Client: My target is profilin, an actin-binding protein, from Oomycota. Where does my 63-residue minibinder sit on it?

The target: MEGKTLRAANSSSNVLTDDASNNVTATEPVTLASLQESIKVHSEWVKHVVFDGEGKILASNVKPLEGEVAAFLKLFNKREDTMASGIVLLNEQYDVHRFHPPLVYGRRGDPSQEEGEGIAVCKVTQGSRTLCCLITYVYPTLSARAVPQLKEFCETQCKLL

The starting binder: QSALEIMAEIFVGVLEGKYDDPEFGLDMMELLLEERPPSASPEEVEVMERMYEYIKKKVEEER

Predicted complex (target, then binder):
């Protein structure tokens, strides 16, 4: 039916050995379904948006407003522009504190306050394919916990999708 | 998970080469010192600051 979605189904057909054996090689194929399941492990991630280099949303628990995903795609272009623009998600403004490709991360509000919310975006590329994942997290989750989780998720899931 | 425990995980991760870019580890340590919850004791903060300075110096020596 759909081209790239059917490639994920092809990965499922390669997993036919699961029916007969529990001795699978080091890594399982990553599909959109398995990626969505792996997101659930990160209970501290309040919001998530997985999108491709064309701005197509692949997985999300929120619906970004018009223009927001297109702006996310520009976050890795120039430090000065990104530091000046910040990140806008659901019409909420976040300041960018770090521009450290493949990551951009920041916050709105005070991290010690219940109303504060961290934000991070990670970009990965496999060949010519680009995927990005944006997350938010709230008190008491610290950036030093959530950002490495996002980086690892992107490297082990998004990059291999 | 406490701020000190997170700091220790980053510290070990940098030393073991877990990060392709050790400056990422430094950024996380800086944010942790900035964002730390009030529950961190003065003694814990001092340890965290020493861990940060050690990694910063090591990263600068490897540039």
């Amino acid at each position: 039916m759909e081209g790239k979605t059917l490639r994920a189904a092809n990965s499922s057909s390669n997993v036919l050995t699961d029916d007969a054996s529990n001795n699978v090689t080091a890594t399982e194929p990553v599909t959109l379904a398995s990626l969505q399941e792996s997101i659930k492990v990160h209970s501290e991630w309040v919001k998530h948006v997985v999108f491709d280099g064309e701005g197509k949303i692949l997985a999300s628990n929120v619906k970004p407003l018009e223009g927001e995903v297109a702006a996310f795609l520009k976050l890795f272009n120039k430090r000065e522009d990104t530091m000046a623009s910040g990140i806008v998600l659901l019409n909420e403004q976040y300041d960018v504190h770090r521009f450290h490709p493949p990551l951009v991360y920041g916050r709105r509000g005070d991290p010690s306050q219940e109303e504060g919310e961290g934000i991070a975006v990670c970009k990965v590329t496999q060949g010519s394919r680009t995927l990005c994942c944006l997350i938010t997290y709230v008190y008491p989750t610290l950036s030093a916990r959530a950002v490495p989780q996002l980086k690892e998720f992107c490297e082990t899931q998004c990059k291999l999708l | 998970q406490s701020a000190l425990e997170i700091m220790a995980e980053i510290f070990v991760g940098v030393l073991e080469g877990k990060y392709d870019d050790p400056e990422f580890g430094l950024d996380m340590m800086e944010l942790l010192l900035e964002e730390r919850p009030p529950s961190a004791s003065p003694e814990e903060v001092e340890v965290m600051e020493r861990m940060y300075e050690y990694i910063k110096k090591k990263v600068e020596e490897e540039r």

Consultant: On a site formed by strands bearing R98, H100, L103, Y105 and R107, a helical stretch from S143 to K151, and nearby loops. The binder meets it mainly through its second helix. Any residue I number above 63 is the target's; the rest are the binder's. Structures and binding effects alike are computed, not measured, and may be mistaken. Each mutant builds on the best design so far, the template.

Client: Might you tell me if Q1I with E35P makes a weaker binder in the predictions?

Consultant: Yes, it is predicted to be weaker. E35 forms a salt bridge with target R107 and hydrogen bonds with S143; proline loses these and may disturb the helix. I1 still touches R145, but without glutamine's hydrogen bond.

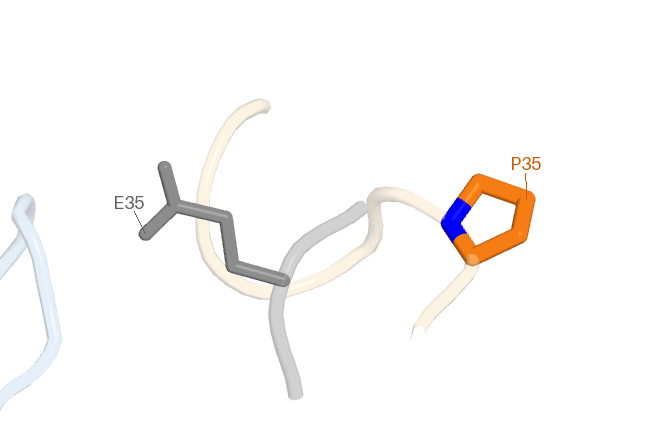
E35P, with the old binder laid onto the new pose: old side chains are gray, new ones orange and target residues blue, though none is near enough to appear here. These views use one predicted model apiece and draw its polar contacts as dashes; some don't hold up in repeat predictions, and the text doesn't count them.

Client: True or false: D27Q, M28F and E35P would cost some predicted binding.

Consultant: True, much predicted binding is lost. The mutant cannot be placed reliably, so its contacts are unknown. In the template, D27 and E35 pair with target R98 and R107, while M28 lies against Y105 and the target helix.

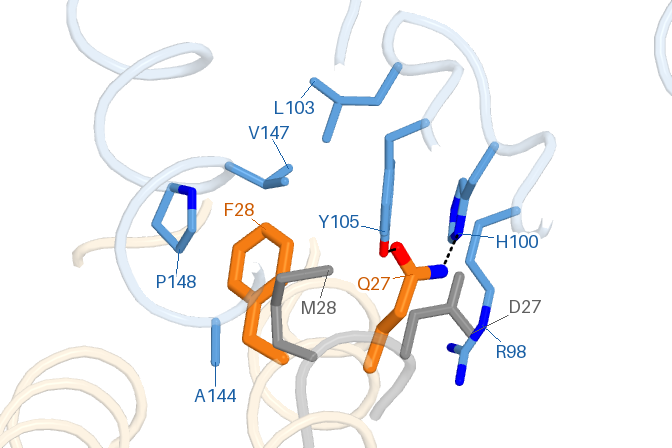
M28F and D27Q, with target R98, H100, Y105 and V147.

Client: Do E23Y, M28L and L31S give better modelled affinity than the template has?

Consultant: Yes, far better modelled affinity, and this becomes the template. L28 keeps methionine's contacts with target V147 and P148 but leaves Y105 and A144. S31 only grazes R98 and Y105, where leucine rested, and position 23 still just brushes H100. Less crowding near Y105 may help, but the contacts don't readily explain so large a gain.

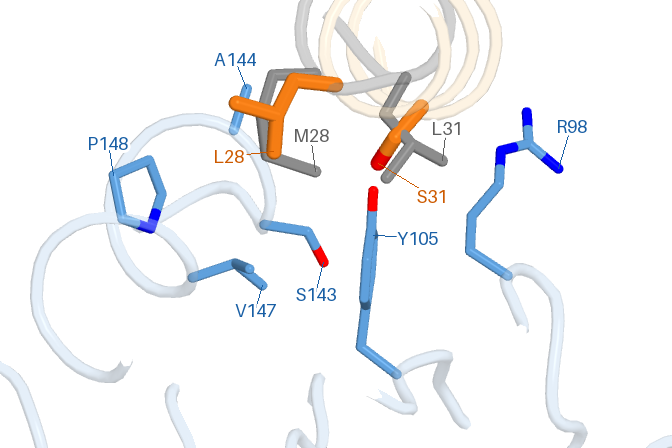
M28L and L31S, with target R98, Y105, V147 and P148.

Client: True or false: the I10V, D21H mutant would outperform the template.

Consultant: False, it is expected to underperform. The binder's loop residue D21 hydrogen-bonds to target H100, and histidine does not. V10 loses a faint touch on A144. A new salt bridge from D20 to K151 apparently cannot compensate.

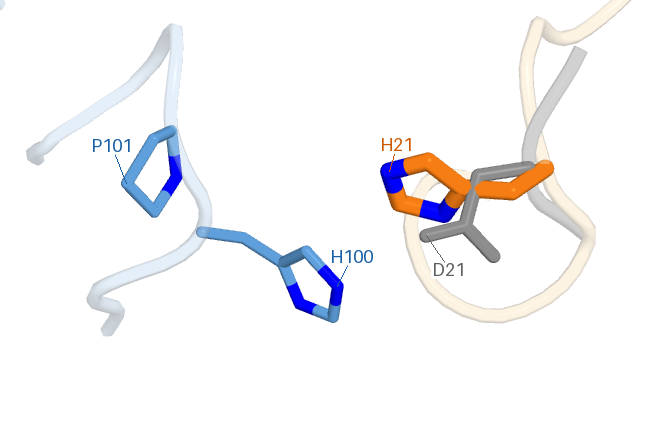
D21H, with target H100 and P101.

Client: I wonder whether Y23E, E30R and E62S weaken predicted binding.

Consultant: Not weaker, just about equivalent in the predictions, so the template stays. R30 trades a salt bridge with target R98 for side-chain contact between like charges, suggesting that bridge is dispensable. Position 23 still skims H100, and 62 is off the interface.

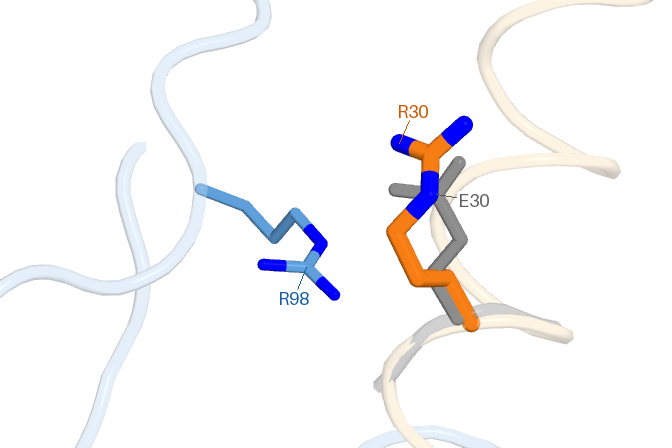
E30R, with target R98.

Client: True or false: D27K, L28M and E34S would sacrifice some computed binding.

Consultant: True, computed binding falls sharply. K27 loses aspartate's hydrogen bonds to target H100 and Y105, and S34 loses a salt bridge to R98. M28 reaches Y105 again. Removing two acids and adding a lysine near an arginine plausibly hurts.

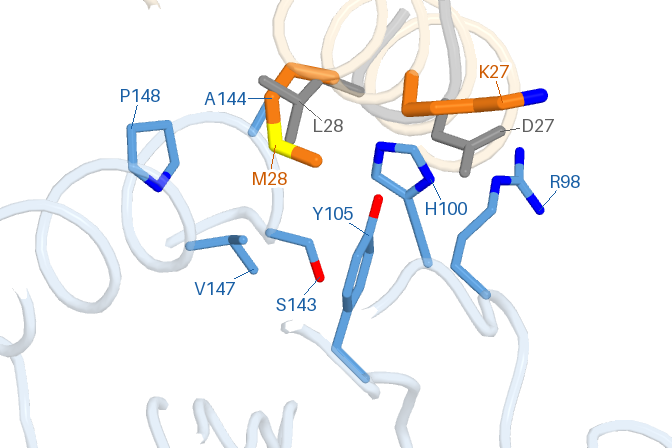
L28M and D27K, with target R98, H100, Y105 and V147.

Client: Do F24Y, S31H and E34R improve on the template's predicted affinity?

Consultant: No, predicted affinity is far poorer. Y24 keeps target L103 and K151 but loses H100 and V147, perhaps because its hydroxyl fits badly. H31 puts bulk back against R98 and Y105, and R34 exchanges the R98 salt bridge for a hydrogen bond to H97.

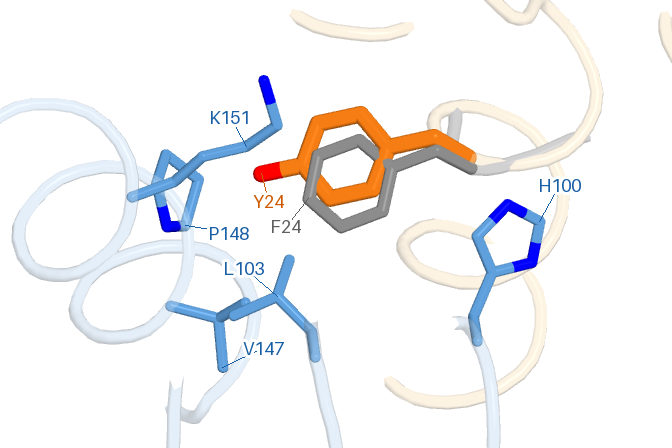
F24Y, with target H100, L103, V147 and K151.

Client: True or false: E30S, L32Y and P38W together would beat the template.

Consultant: False, they are predicted to fall behind. S30 hydrogen-bonds to target R98 in place of the salt bridge, Y32 adds L142 to its A144 contact, and W38 meets S112 as proline did. Elsewhere Q1 and I6 lose their holds on R145 and A144, so the larger rings may shift the binder.

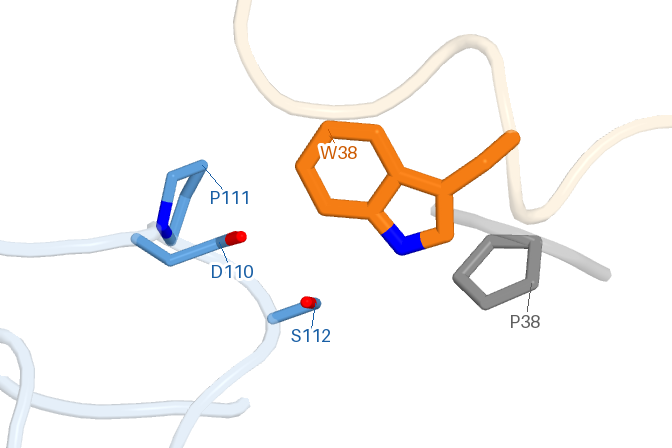
P38W, with the old binder laid onto the new pose, beside target D110, P111 and S112.

Client: Could you tell me if I6M with E35H is modelled as a weaker binder?

Consultant: Yes, weaker as modelled. M6 preserves the contact with target A144. H35 still lies against R107 and P111, but without the salt bridge or the S143 hydrogen bonds, which suggests that filling this space is not enough.

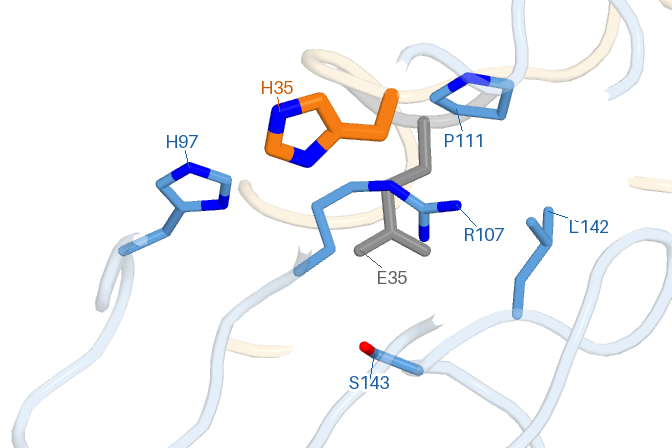
E35H, with target H97, R107, P111 and S143.

Client: True or false: F24T, L32W and P38T would take away some expected binding.

Consultant: True, a large loss is expected. F24 nestles among target H100, L103, V147 and K151, whereas the small threonine hardly reaches the first two, probably the main cost. W32 keeps the A144 contact, and T38 loosens from S112.

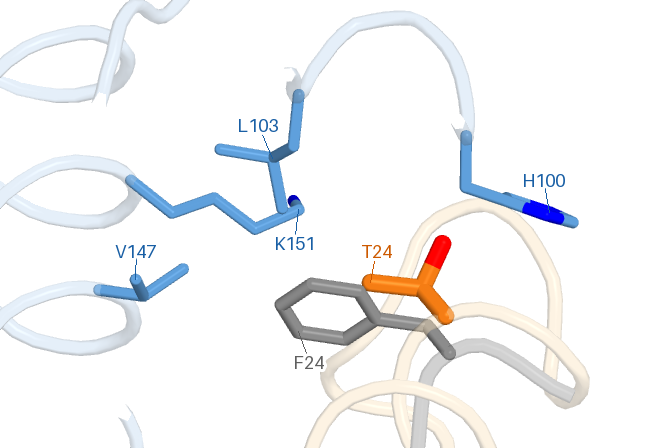
F24T, with target H100, L103, V147 and K151.

Client: Do D27I, L28F and E30D raise computed affinity above the template's?

Consultant: No, computed affinity is about equal, and the template stays. I27 touches target H100 and Y105 without aspartate's hydrogen bonds, F28 adds L103, and D30 keeps the R98 salt bridge. New packing may offset the lost bonds.

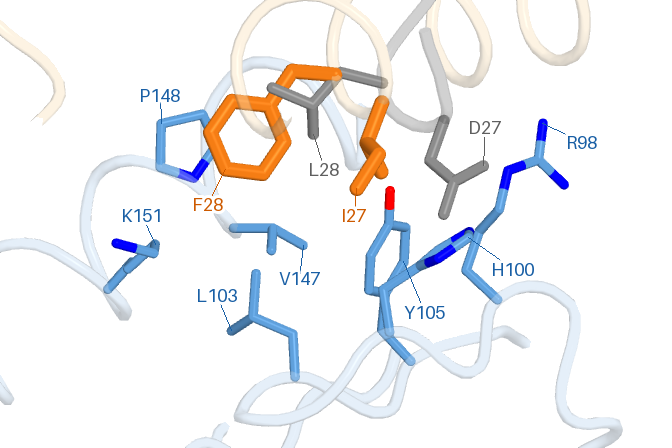
L28F and D27I, with target H100, L103, Y105 and V147.

Client: True or false: the D27Y, S31D, P38G mutant would outdo the template.

Consultant: False, it is predicted to do worse. D31 gains a salt bridge to target R98 and a hydrogen bond to Y105, but E34 loses its own R98 bridge. Y27 gives up aspartate's hydrogen bonds, and G38 leaves S112.

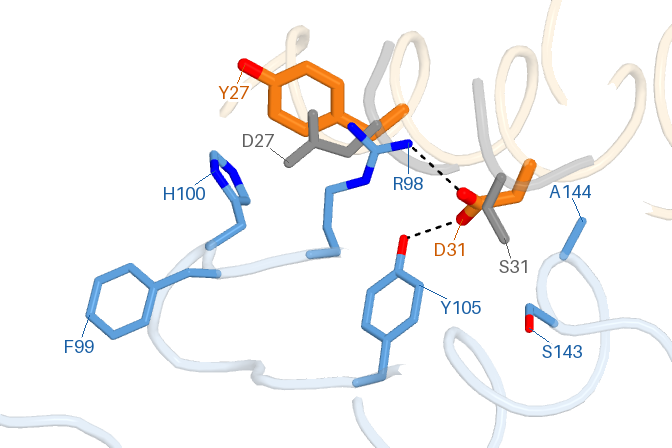
D27Y and S31D, with target R98, H100 and Y105.

Client: I was wondering if D27Y with L32N makes a weaker binder in the predictions.

Consultant: Not weaker, roughly equivalent as predicted, so the template is unchanged. Y27 rests against target H100 without hydrogen bonding, while S31 gains a bond to Y105. N32 touches A144 as leucine did. This hints that the previous loss comes from S31D or P38G.

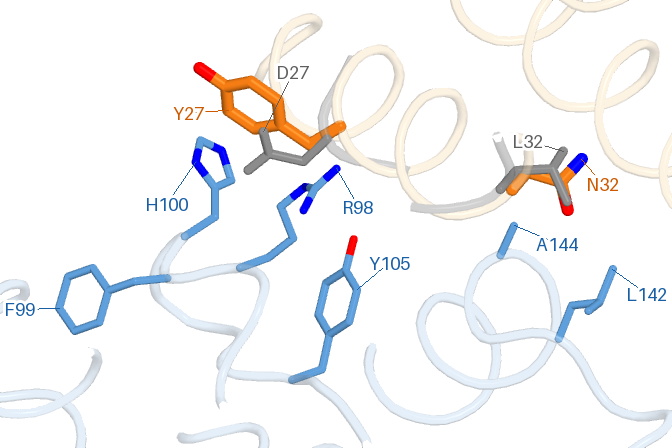
D27Y and L32N, with target H100, Y105, L142 and A144.

Client: True or false: Q1F, S31D and R36Q would cost some modelled binding.

Consultant: True, modelled binding drops. Again D31 pairs with target R98 while E34 lets go, so the two acids may compete for one arginine. F1 touches R145 but loses the hydrogen bond, and Q36 gains only a glancing contact with S112.

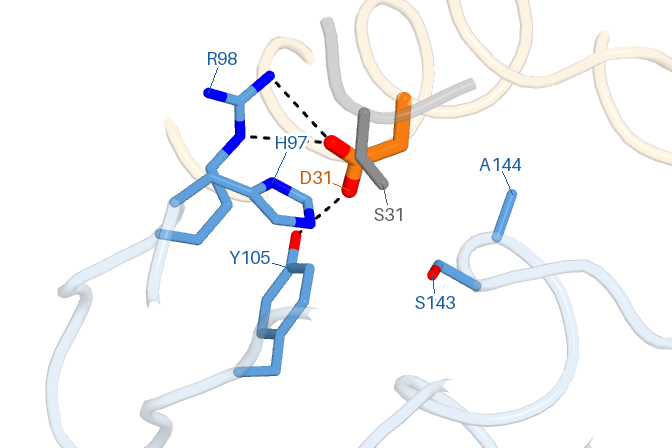
S31D, with target R98, Y105 and S143.

Client: Do L32V and E62S give better predicted affinity than the template has?

Consultant: Yes, better predicted affinity, and both mutations join the template. The shorter V32 eases away from target A144, while L28 reaches A144, P37 meets Y139 and P38 meets E114. Since position 62 makes no lasting contact, valine may be letting its neighbours settle closer.

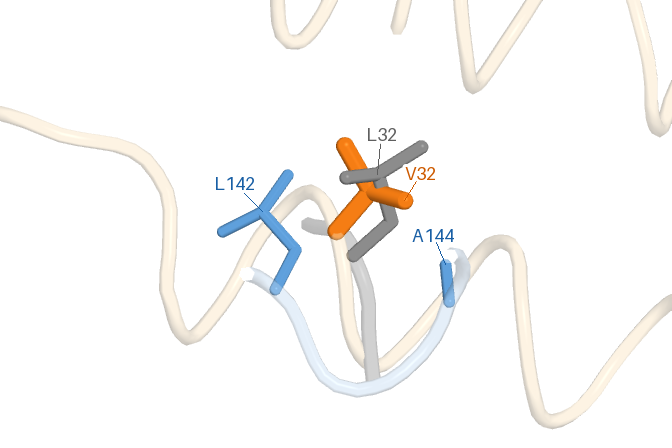
L32V, with target L142 and A144.

Client: True or false: G25A, E30R and R36H together would outperform the template.

Consultant: True, they are predicted to outperform it, and they are carried forward. The contacts don't explain why: R30 stays against target R98 but loses the salt bridge, position 36 still skims P111 and L142, and 25 stays clear of the target. Alanine may steady the helix better than glycine.

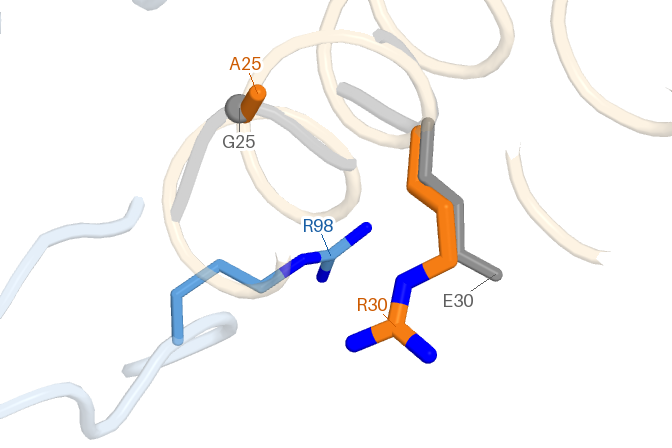
E30R and G25A, with target R98.

Client: Might you tell me whether D21L, R30W and S31E weaken computed binding?

Consultant: Yes, computed binding is much weaker. L21 loses the hydrogen bond to target H100, and W30 scarcely reaches R98. E31 bonds to R98 and Y105, but E34 loses its salt bridge, echoing the D31 mutants.

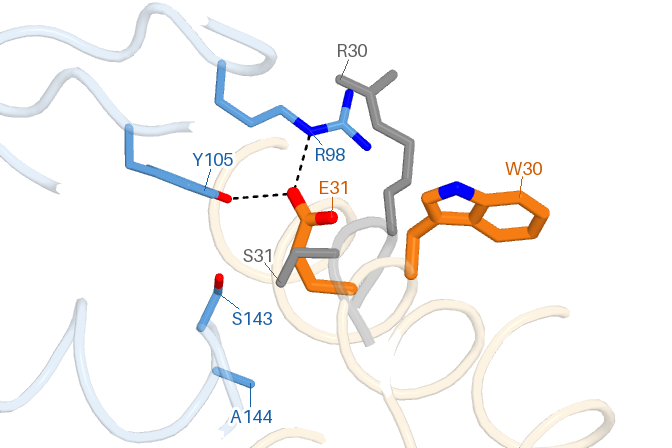
S31E and R30W, with target R98, Y105 and S143.

Client: True or false: D27V, E34F and E35R would forfeit some predicted binding.

Consultant: True, the predicted loss is large. No dependable placement emerges, so the new contacts are unknown. The three replaced acids engage target R98, H100, R107 and S143 in the template, and R35 could repel R107.

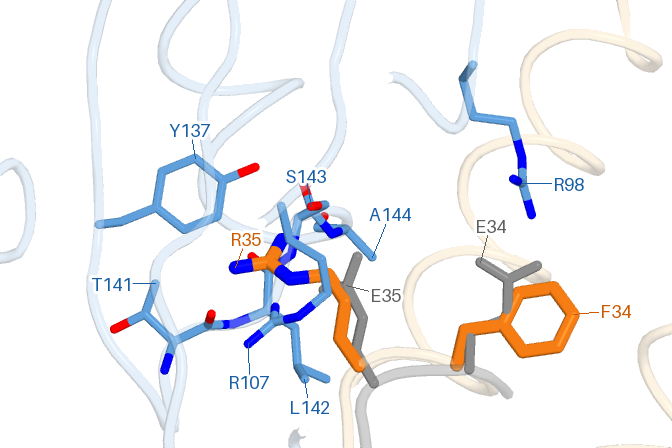
E35R and E34F, with the mutant laid onto the template's pose, beside target R98, R107 and S143.

Client: Which design comes out best overall?

Consultant: The one carrying E23Y, G25A, M28L, E30R, L31S, L32V, R36H and E62S. It is predicted to bind far better than the start, with a confidently modelled interface.

Its sequence: QSALEIMAEIFVGVLEGKYDDPYFALDLMRSVLEEHPPSASPEEVEVMERMYEYIKKKVEESR

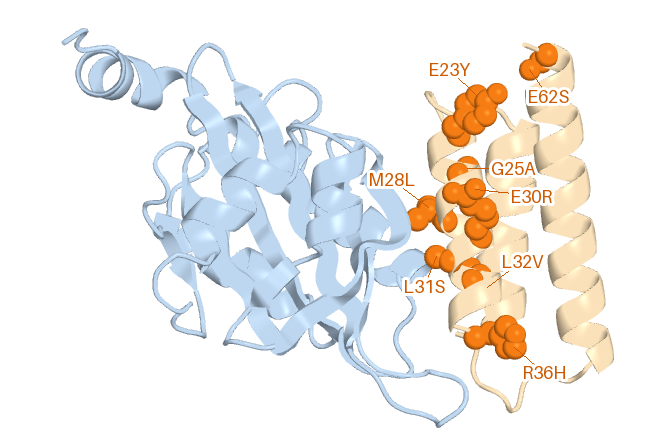
The whole final complex, with the target pale blue, the binder pale orange and side chains that differ from the start as orange spheres.

Client: So what does this target want from a binder?

Consultant: The mutations come in groups, so individual roles are inferred. The predictions favor phenylalanine at binder position 24 against target H100, L103, V147 and K151, with a hydrophobic residue such as leucine at 28 against V147 and P148. They also favor well-placed acids: E35 for R107 and S143, E34 for R98, and D21 for H100, although D21's hydrogen bond is not always needed.

Smaller side chains appear to suit 31 and 32, namely serine and valine. Positions 27 and 30 are more forgiving: mutants with isoleucine or tyrosine at 27, or aspartate or arginine at 30, can hold their own. The predictions favor avoiding proline or other replacements for E35, tyrosine or threonine at 24, positive charge at 27 or 34, and bulk or an acid at 31, where each new salt bridge to R98 comes with the loss of E34's.